# Shaping an antibody against a bacterial acetyltransferase

Our target is a bacterial acetyltransferase, possibly just one domain of it, and our binder is an antibody Fv.

The target sequence: MSQPLVNPGTVQIEDEVWLGEGVCVMPNVTIGKHSVIGSNAVVTKNIPPYSVAVGIPAKVIRQYNHETKGWERV

The starting design: VH: EVQLVESGGDLVKPGGSLKLSCAASGFTISIGILSWVRQTPDKRLEWVATIIVVLNRIYYPDSVKGRFTISRDNAKNTLYLQMSSLKSEDSAMYYCARSSEENINVLAYWGQGTLVTVSA VL: DIVMTQSPSSLTVTAGEKVTMSCTSSQSLYEEELLIDYLTWYQQKPGQPPKVLIYWADERDSGVPDRFTGSGSGTDFTLTISSVQAEDLAVYYCQNSLSNTITFGGGTKLELK

Co-folded model of the target and the binder:
Amino acid sequence: MSQPLVNPGTVQIEDEVWLGEGVCVMPNVTIGKHSVIGSNAVVTKNIPPYSVAVGIPAKVIRQYNHETKGWERV
Amino acid sequence: EVQLVESGGDLVKPGGSLKLSCAASGFTISIGILSWVRQTPDKRLEWVATIIVVLNRIYYPDSVKGRFTISRDNAKNTLYLQMSSLKSEDSAMYYCARSSEENINVLAYWGQGTLVTVSA
Amino acid sequence: DIVMTQSPSSLTVTAGEKVTMSCTSSQSLYEEELLIDYLTWYQQKPGQPPKVLIYWADERDSGVPDRFTGSGSGTDFTLTISSVQAEDLAVYYCQNSLSNTITFGGGTKLELK
Repeated sequence: MSQPLVNPGTVQIEDEVWLGEGVCVMPNVTIGKHSVIGSNAVVTKNIPPYSVAVGIPAKVIRQYNHETKGWERV
Repeated sequence: EVQLVESGGDLVKPGGSLKLSCAASGFTISIGILSWVRQTPDKRLEWVATIIVVLNRIYYPDSVKGRFTISRDNAKNTLYLQMSSLKSEDSAMYYCARSSEENINVLAYWGQGTLVTVSA
Repeated sequence: DIVMTQSPSSLTVTAGEKVTMSCTSSQSLYEEELLIDYLTWYQQKPGQPPKVLIYWADERDSGVPDRFTGSGSGTDFTLTISSVQAEDLAVYYCQNSLSNTITFGGGTKLELK
């Protein structure tokens, strides 16, 4: 008797995302476009677009401000 | 509050072995980023080993690779450093340290250290 | 390995004076994608383990007085104490926190007259 595979979840990496060496992205996570993930980070929650996230668990530390056209510390 | 307490430092002869322990409290080591750093008698700081426990990723400098092994017992909330083929240049105060969440290479919490002396 | 070089090796100053010490790395510690300089400063008071002062070159750790300022980028970094206090007697170490191969500078010892 076989069971259908449980859907293991999806990881969506949107356009122009940069992932550092050794990044681990958990199931059911989306990393928004133009975001940057630091090396060895563990991404456990969705990352908004235009964000820099680092650490274990990964946290957003910078976001791009489209009005000032610069990266701001959060 | 995060606390790290090292133990197991001793006087050993060259070529000998020693196992250091680091009892952790105030956090669960199974999700931690933990390191051993030693301070030699001339006050130089030398990194010895790191484990990113959740990823089971382990790093050593060339100076100890193959002689030292970092490990942990999650149930005891304890980090270990197994040292073998000890040399006089391994004499130091050995610190256990925990990294910050934001940067795995920033050592945010340190124990008081345990002294290892390697002497004929 | 990234070699970290600190200068001077020691300083003797009067309380209230401004102190500056430098740290240079053999390779850039700047990560362009993250916009971070991965340089950490530690303070080690006599008889104590090291304590984080500054991370990412210029961010004070929690509880660190604002008289401590980190600056610099790339390969050249500076720790400044704007008005030295008696409790600042310590050895100060810089650290490469960019790579998984952690390296420290040799330290700058601060003494008071």

The site combines strand residues, including Val52, Val54, Lys59, Ile61, Arg62, Trp71 and Arg73, with loops carrying Trp18, Gly22, Asn40, Ile56 and their neighbours. Target residues have no prefix, while H: and L: mark the antibody's heavy and light chains, each numbered sequentially.

Every structure and outcome here is a computed prediction, with no laboratory measurement behind it. Each round mutates the best design so far, which we call the baseline.

## Round 1: H:p.Val54Ile/L:p.Glu33Lys

We begin with H:Val54, which grazes Ile56, and L:Glu33, which rests on Trp18. We flag this pair as probably tighter than the start, and it becomes our baseline.

The isoleucine brushes Val42 as well as Ile56, and the lysine stays on Trp18. A cation may suit that aromatic ring better than an acid, but either mutation could be responsible.

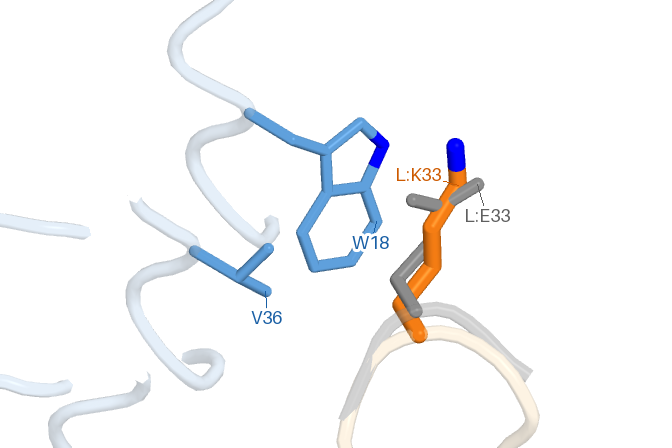
L:p.Glu33Lys beside Trp18 and Val36, with the old side chain gray, the new one orange and the target blue. In every panel, a dashed line is a polar contact in that particular model; the discussion ignores those that don't recur across predictions.

## Round 2: H:p.Ile31Asn/L:p.Ile36Leu/L:p.Ser99Val

Of these residues, only L:Ile36 reaches the target, lightly touching Ile61 and Arg62. The variant is predicted to associate less readily than the baseline, so we leave it.

The leucine packs against Ile61 and the other two still make no steady contact. The contacts do not explain the loss.

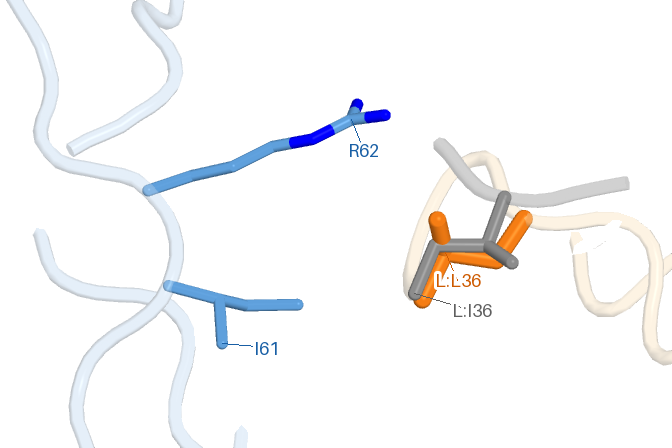
L:p.Ile36Leu with Ile61 and Arg62.

## Round 3: H:p.Ile54Thr/L:p.Leu34Tyr/L:p.Asp58Ala

H:Ile54 skims Val42 and Ile56, and L:Asp58 forms a salt bridge with Arg73. L:Leu34 lies against Val36, Gly38, Val52 and Val54, its backbone hydrogen-bonded to Arg62. Per the model, binding moves sharply downward, and the baseline stays.

No reliable pose emerges. Tyrosine may crowd the leucine's hydrophobic patch, and alanine cannot make the salt bridge, but we cannot apportion the blame.

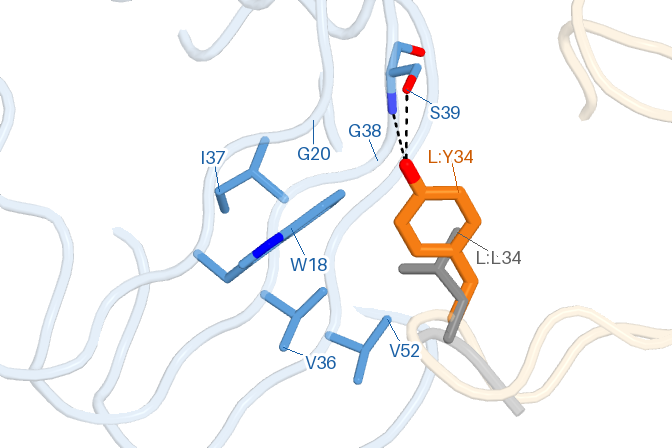
L:p.Leu34Tyr among Trp18, Val36, Gly38 and Val52.

## Round 4: L:p.Asn100Ser

L:Asn100 only just reaches Asn40. If the binder undergoes this mutation, its complex is expected to form about as readily, so we keep the asparagine.

The shorter serine has no steady contact, which suggests that this touch contributes little at this stage.

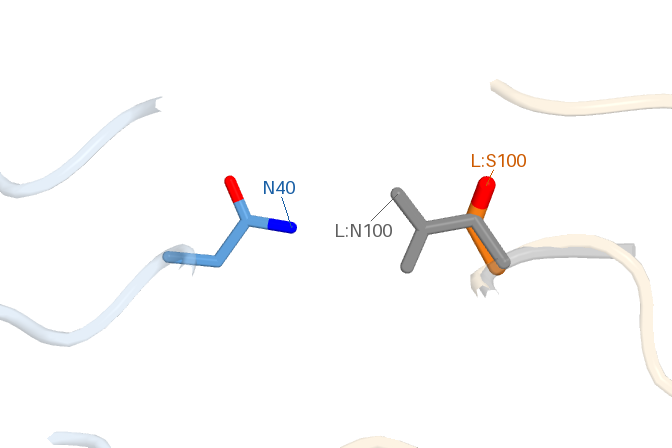
L:p.Asn100Ser near Asn40.

## Round 5: H:p.Glu102Gly/L:p.Lys33Arg

In the current baseline, H:Glu102 makes a salt bridge with Lys59, and L:Lys33 sits on Trp18. We flag the pair as probably indistinguishable from the baseline, which stands.

Arginine keeps the Trp18 contact, while glycine merely grazes Val54 and Gly55. Unless the effects cancel, the salt bridge seems dispensable and either cation serves.

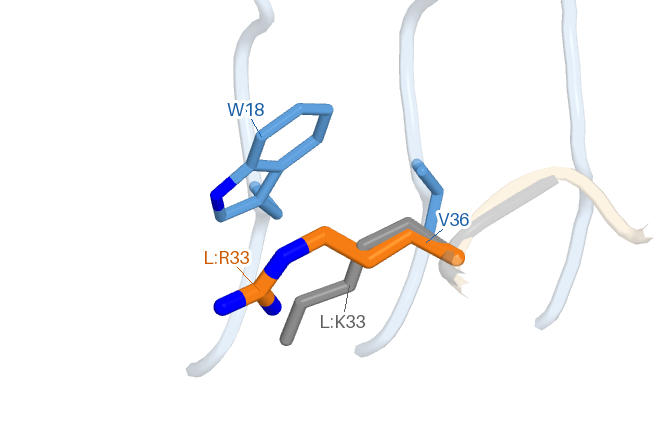
L:p.Lys33Arg with Trp18 and Val36.

## Round 6: L:p.Asp61Tyr

L:Asp61, in the second light-chain loop, has no steady contact with the target. This variant is predicted to associate more readily, and we carry it forward.

The tyrosine makes no steady contact either. Elsewhere, the backbone hydrogen bonds from H:Glu101 to Ile56 and from L:Leu34 to Arg62 disappear, as does the packing of H:Ile104 on Asn40. None of that explains a gain, so the effect may be indirect.

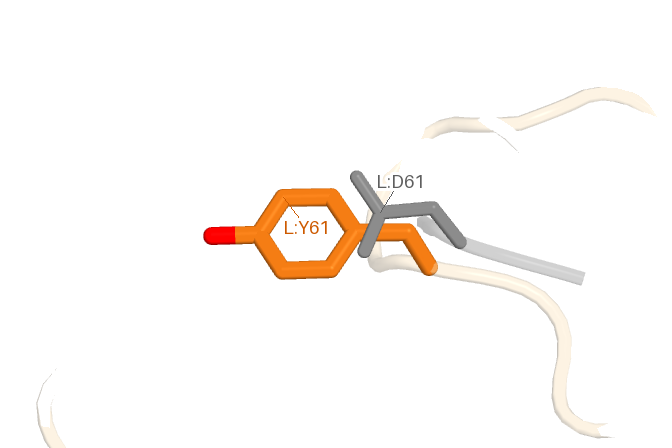
L:p.Asp61Tyr, with no target residue near enough to draw.

## Round 7: H:p.Ile52Val

H:Ile52 packs against Asn40, and valine is just one carbon smaller. Per the model, binding moves steeply downward, so isoleucine stays.

Valine only brushes Asn40 and Ile56, and nearby H:Leu55 loses its packing on Val42. The extra carbon probably helps seat this whole loop against the target.

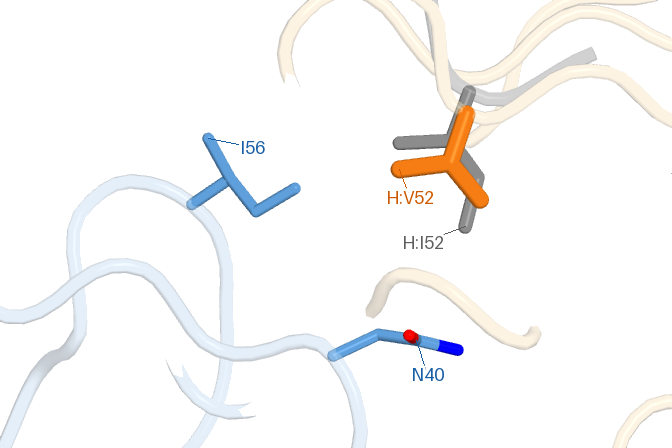
H:p.Ile52Val beside Asn40 and Ile56.

## Round 8: H:p.Arg57Ser/H:p.Tyr59His/L:p.Leu34Lys

H:Arg57 lies against Gly22 and hydrogen-bonds to its backbone and to Asn40. H:Tyr59 also bonds to Asn40, while L:Leu34 covers Val36, Gly38 and Val52. With these mutations, the complex is expected to form far less readily, and we discard them.

The model finds no convincing pose. Shorter side chains may fall short of Asn40, and lysine brings charge to a nonpolar patch. Either could be enough.

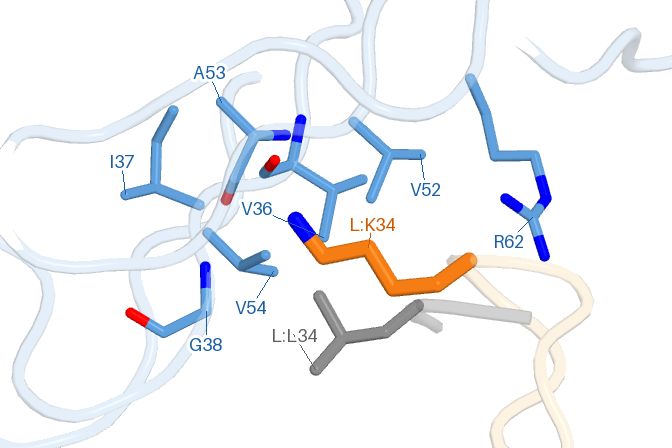
L:p.Leu34Lys laid onto the earlier design's pose, among Val36, Gly38, Val52 and Val54.

## Round 9: H:p.Ile52Leu/H:p.Arg57Asp/L:p.Ile36Phe

H:Ile52 rests on Asn40, H:Arg57 links Gly22 and Asn40, and L:Ile36 packs against Ile61. We flag this set as probably much looser than the baseline, and pass it over.

The placement is too uncertain to read. Aspartate lacks arginine's reach and hydrogen-bond donors, a plausible cause, though the reshaped hydrophobic side chains may contribute.

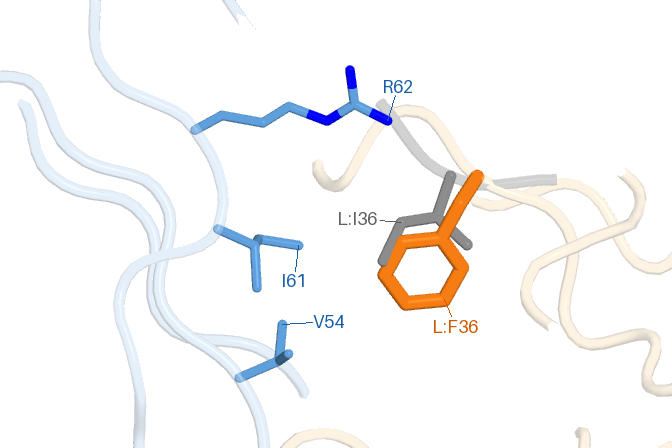
L:p.Ile36Phe near Val54, Ile61 and Arg62.

## Round 10: H:p.Arg57Asp/L:p.Leu35Thr

The same arginine, bonded to Gly22 and Asn40, now changes alongside L:Leu35, which packs on Trp71 and bonds to Arg62 through its backbone. The variant is predicted to associate far less readily, and the baseline holds.

There is no dependable pose. Every variant so far lacking H:Arg57 fares this way, which suggests it is an anchor, although it never changes alone. Threonine also offers Trp71 less nonpolar surface.

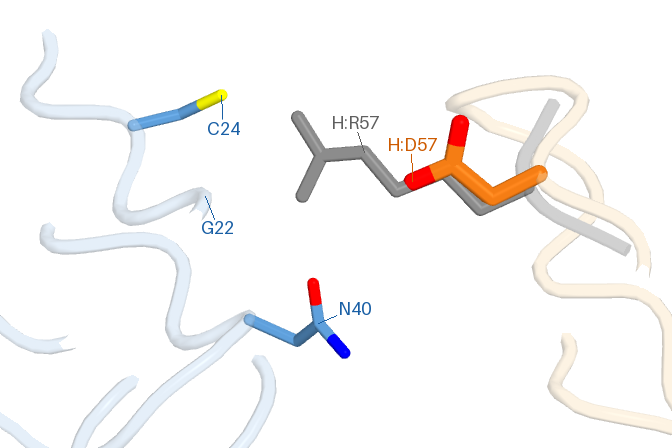
H:p.Arg57Asp laid onto the earlier design's pose, with Gly22, Cys24 and Asn40.

## Round 11: H:p.Glu101Asp

H:Glu101 now barely reaches Ile56, and this mutation shortens it while keeping its charge. Per the model, binding moves downward, so we retain glutamate.

Yet aspartate makes a backbone hydrogen bond with Ile56, L:Leu34 regains its bond to Arg62, and L:Leu35 packs on that arginine. These gains leave the decline unexplained, and remind us that more contacts need not mean a better design.

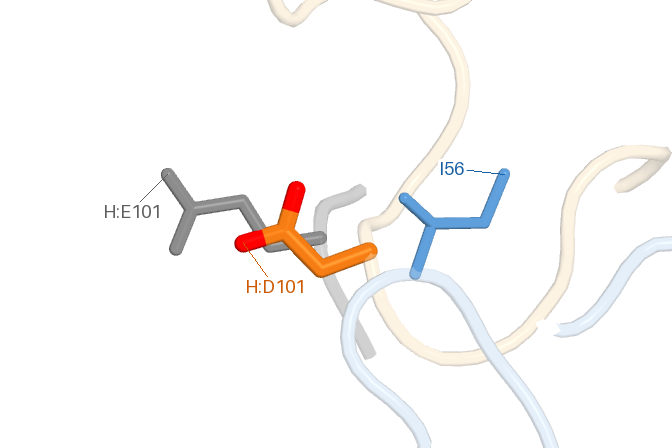
H:p.Glu101Asp beside Ile56.

## Round 12: L:p.Lys33Gly/L:p.Leu34Phe

These neighbours cover adjoining surfaces, L:Lys33 on Trp18 and L:Leu34 on Val36, Gly38 and Val52. If the binder undergoes both mutations, its complex is expected to form much less readily. We keep neither.

Glycine leaves Trp18 and only grazes Val36. Phenylalanine sits on Val36, Ile37 and Gly38, giving up Val52. Uncovering the tryptophan, misplacing a bulky ring, or both may be the cost.

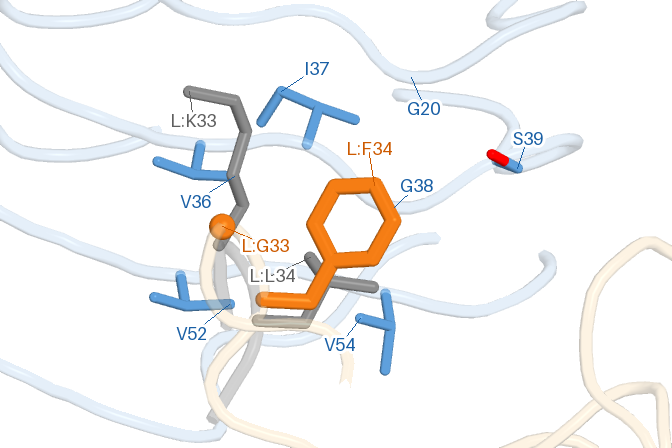
L:p.Lys33Gly/L:p.Leu34Phe with Val36, Ile37, Gly38 and Val52.

## Round 13: H:p.Ile33Val/H:p.Glu102Asn/L:p.Leu35Phe

H:Ile33 packs on Ile56, and H:Glu102 now rests against Lys59. L:Leu35 meets Trp71 and bonds to Arg62 through its backbone. We flag the trio as probably tighter, and it becomes the baseline.

Valine only skims Ile56, but asparagine stays against Lys59 and adds a hydrogen bond to the Pro57 backbone. Phenylalanine loses the backbone bond and spreads across Val52, Arg62 and Trp71. Both the amide and the ring look helpful, though neither is isolated here.

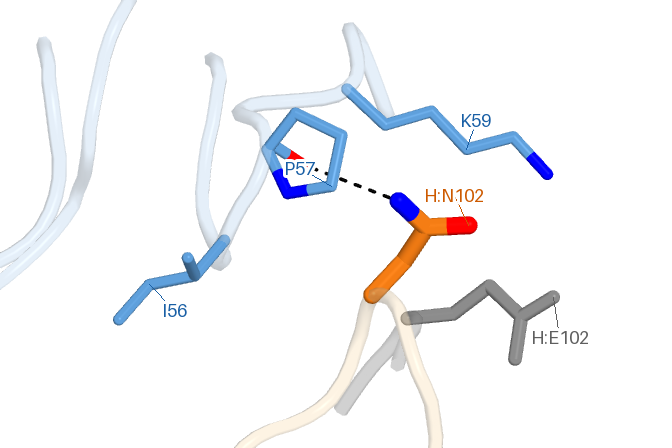
H:p.Glu102Asn with Ile56, Pro57 and Lys59.

## Round 14: L:p.Phe35Leu/L:p.Asp37Asn

L:Phe35 spans Val52, Arg62 and Trp71, whereas L:Asp37 has no steady partner. The variant is predicted to associate less readily, so the baseline remains.

Leucine recovers the backbone bond to Arg62 but misses Val52, and the new asparagine stays out of contact. Other contacts shift too, with H:Tyr59 losing its bond to Asn40 and H:Asn102 its bond to Pro57. This supports a role for the ring, although the second mutation could also matter.

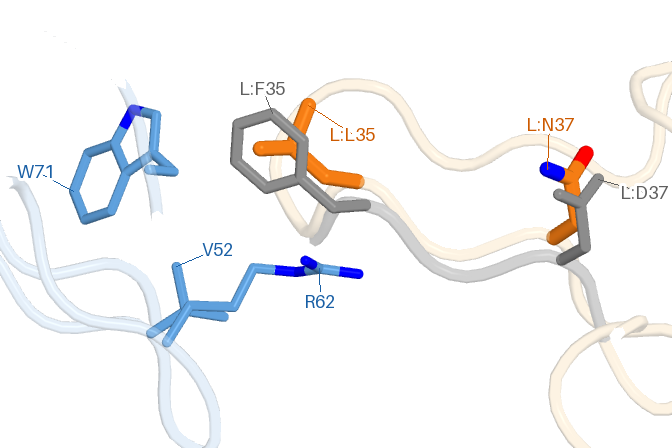
L:p.Phe35Leu and L:p.Asp37Asn near Val52, Arg62 and Trp71.

## Round 15: L:p.Lys33Trp

Here L:Lys33, lying on Trp18, changes alone. Per the model, binding moves far downward, and lysine stays.

The tryptophan still packs on Trp18, but the interface rearranges. H:Glu101 engages Ile56 and Lys59, H:Ile104 shifts from Ile56 to Asn40, and the bonds from H:Asn102 to Pro57 and L:Asn100 to Asn40 vanish. A flexible cation seems to fit here better than a rigid, bulky ring.

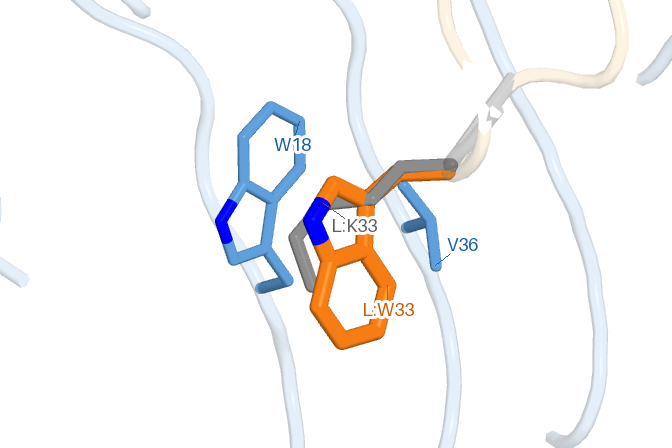
L:p.Lys33Trp beside Trp18 and Val36.

## Round 16: H:p.Asn56Asp

H:Asn56 lies between interface residues but makes no steady contact itself. With this mutation, the complex is expected to form about as readily, and the baseline is unchanged.

Aspartate also stays clear of the target, which probably explains why its charge is tolerated. The H:Glu101 backbone bond to Ile56 returns without evident benefit.

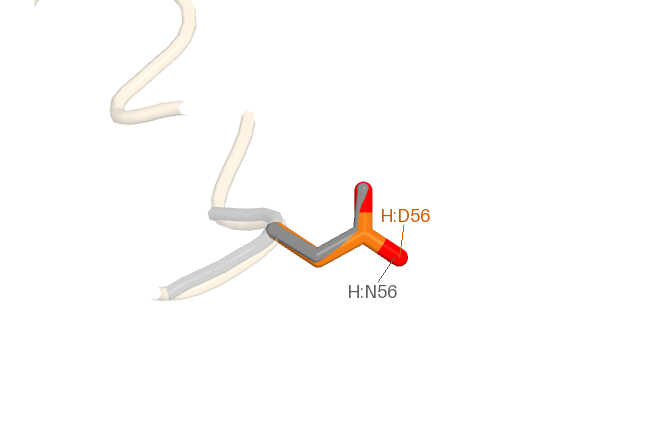
H:p.Asn56Asp, with no target residue close enough to show.

## Round 17: L:p.Leu34Gln

L:Leu34 now packs against Gly38, Val52 and Val54. We flag glutamine as probably looser than the baseline, and keep leucine.

Glutamine holds Val52 and gains a backbone bond to Arg62, but loses Gly38 and Val54. L:Phe35 also slips off Val52, and H:Asn102 releases Pro57. This isolated mutation suggests that the patch prefers a nonpolar side chain.

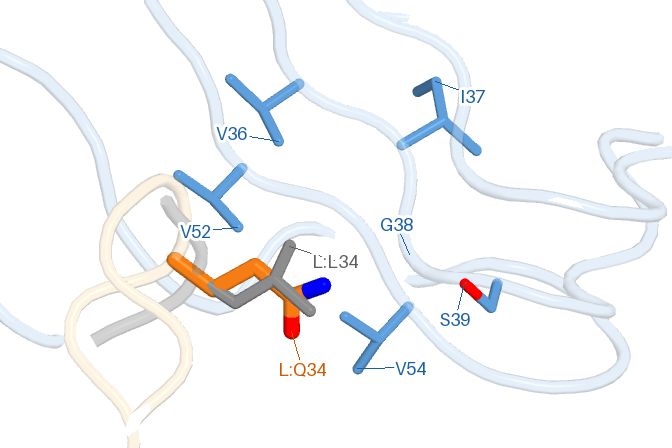
L:p.Leu34Gln among Val36, Gly38, Val52 and Val54.

## Round 18: H:p.Tyr59Gln/H:p.Glu101Met/L:p.Phe35Met

H:Tyr59 hydrogen-bonds to Asn40, H:Glu101 brushes Ile56 and Pro57, and L:Phe35 covers Val52, Arg62 and Trp71. The variant is predicted to associate far less readily, and we set it aside.

Glutamine loses Asn40, and H:Asn102 loses its bond to Pro57. H:Met101 bonds to Ile56 through its backbone, as L:Met35 does to Arg62, but the latter misses Val52 while packing on Arg62 and Trp71. Removing either aromatic ring could contribute.

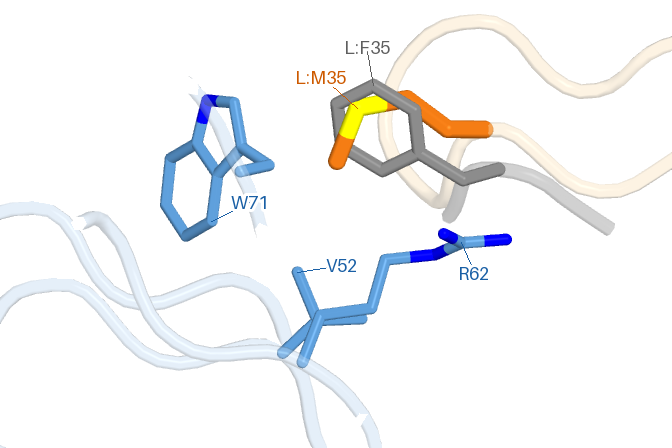
L:p.Phe35Met with Val52, Arg62 and Trp71.

## What this target wants

The best design is the baseline from round 13, carrying H:p.Ile33Val/H:p.Val54Ile/H:p.Glu102Asn/L:p.Glu33Lys/L:p.Leu35Phe/L:p.Asp61Tyr. It is predicted to bind far better than the start, with a confidently modelled interface.

Its sequence: VH: EVQLVESGGDLVKPGGSLKLSCAASGFTISIGVLSWVRQTPDKRLEWVATIIVILNRIYYPDSVKGRFTISRDNAKNTLYLQMSSLKSEDSAMYYCARSSENNINVLAYWGQGTLVTVSA VL: DIVMTQSPSSLTVTAGEKVTMSCTSSQSLYEEKLFIDYLTWYQQKPGQPPKVLIYWADERYSGVPDRFTGSGSGTDFTLTISSVQAEDLAVYYCQNSLSNTITFGGGTKLELK

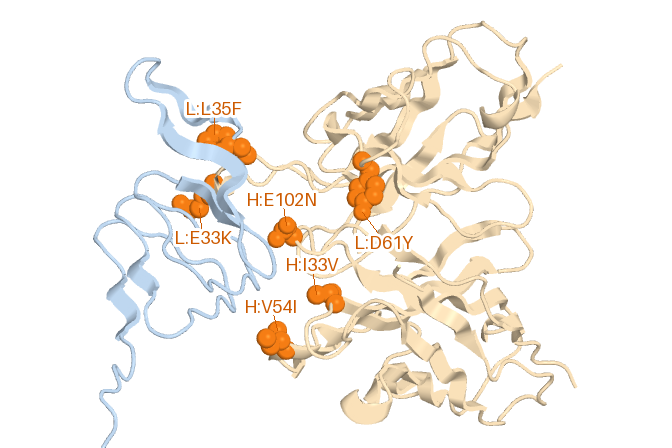
The final complex, with the target pale blue, the binder pale orange and side chains that differ from the start as orange spheres.

On the heavy chain, the predictions favor H:Ile52 packed against Asn40, with the long hydrogen-bond donors H:Arg57 and H:Tyr59 beside it, the arginine also reaching Gly22. The best design adds an amide, H:Asn102, at the Pro57 backbone. H:Leu55 on Cys24 and Val42 and H:Ile104 on Ile56 supply nonpolar packing, though neither is mutated here.

On the light chain, they favor a flexible cation at L:33 against Trp18, leucine at L:34 on the valine-rich patch, and probably phenylalanine at L:35 across Val52, Arg62 and Trp71. L:Ile36 and L:Trp56 cover Ile61, while the acids L:Asp58 and L:Glu59 pair with Arg73, though none is tested alone. L:Tyr61 helps without a steady contact.

The predictions argue against shortening H:Ile52 or H:Glu101, tryptophan at L:33 and a polar side chain at L:34. From combined mutations only, they also discourage replacing H:Arg57 or putting a ring at L:34. Extra backbone hydrogen bonds do not reliably help, so well-fitted side chains appear to be the better guide.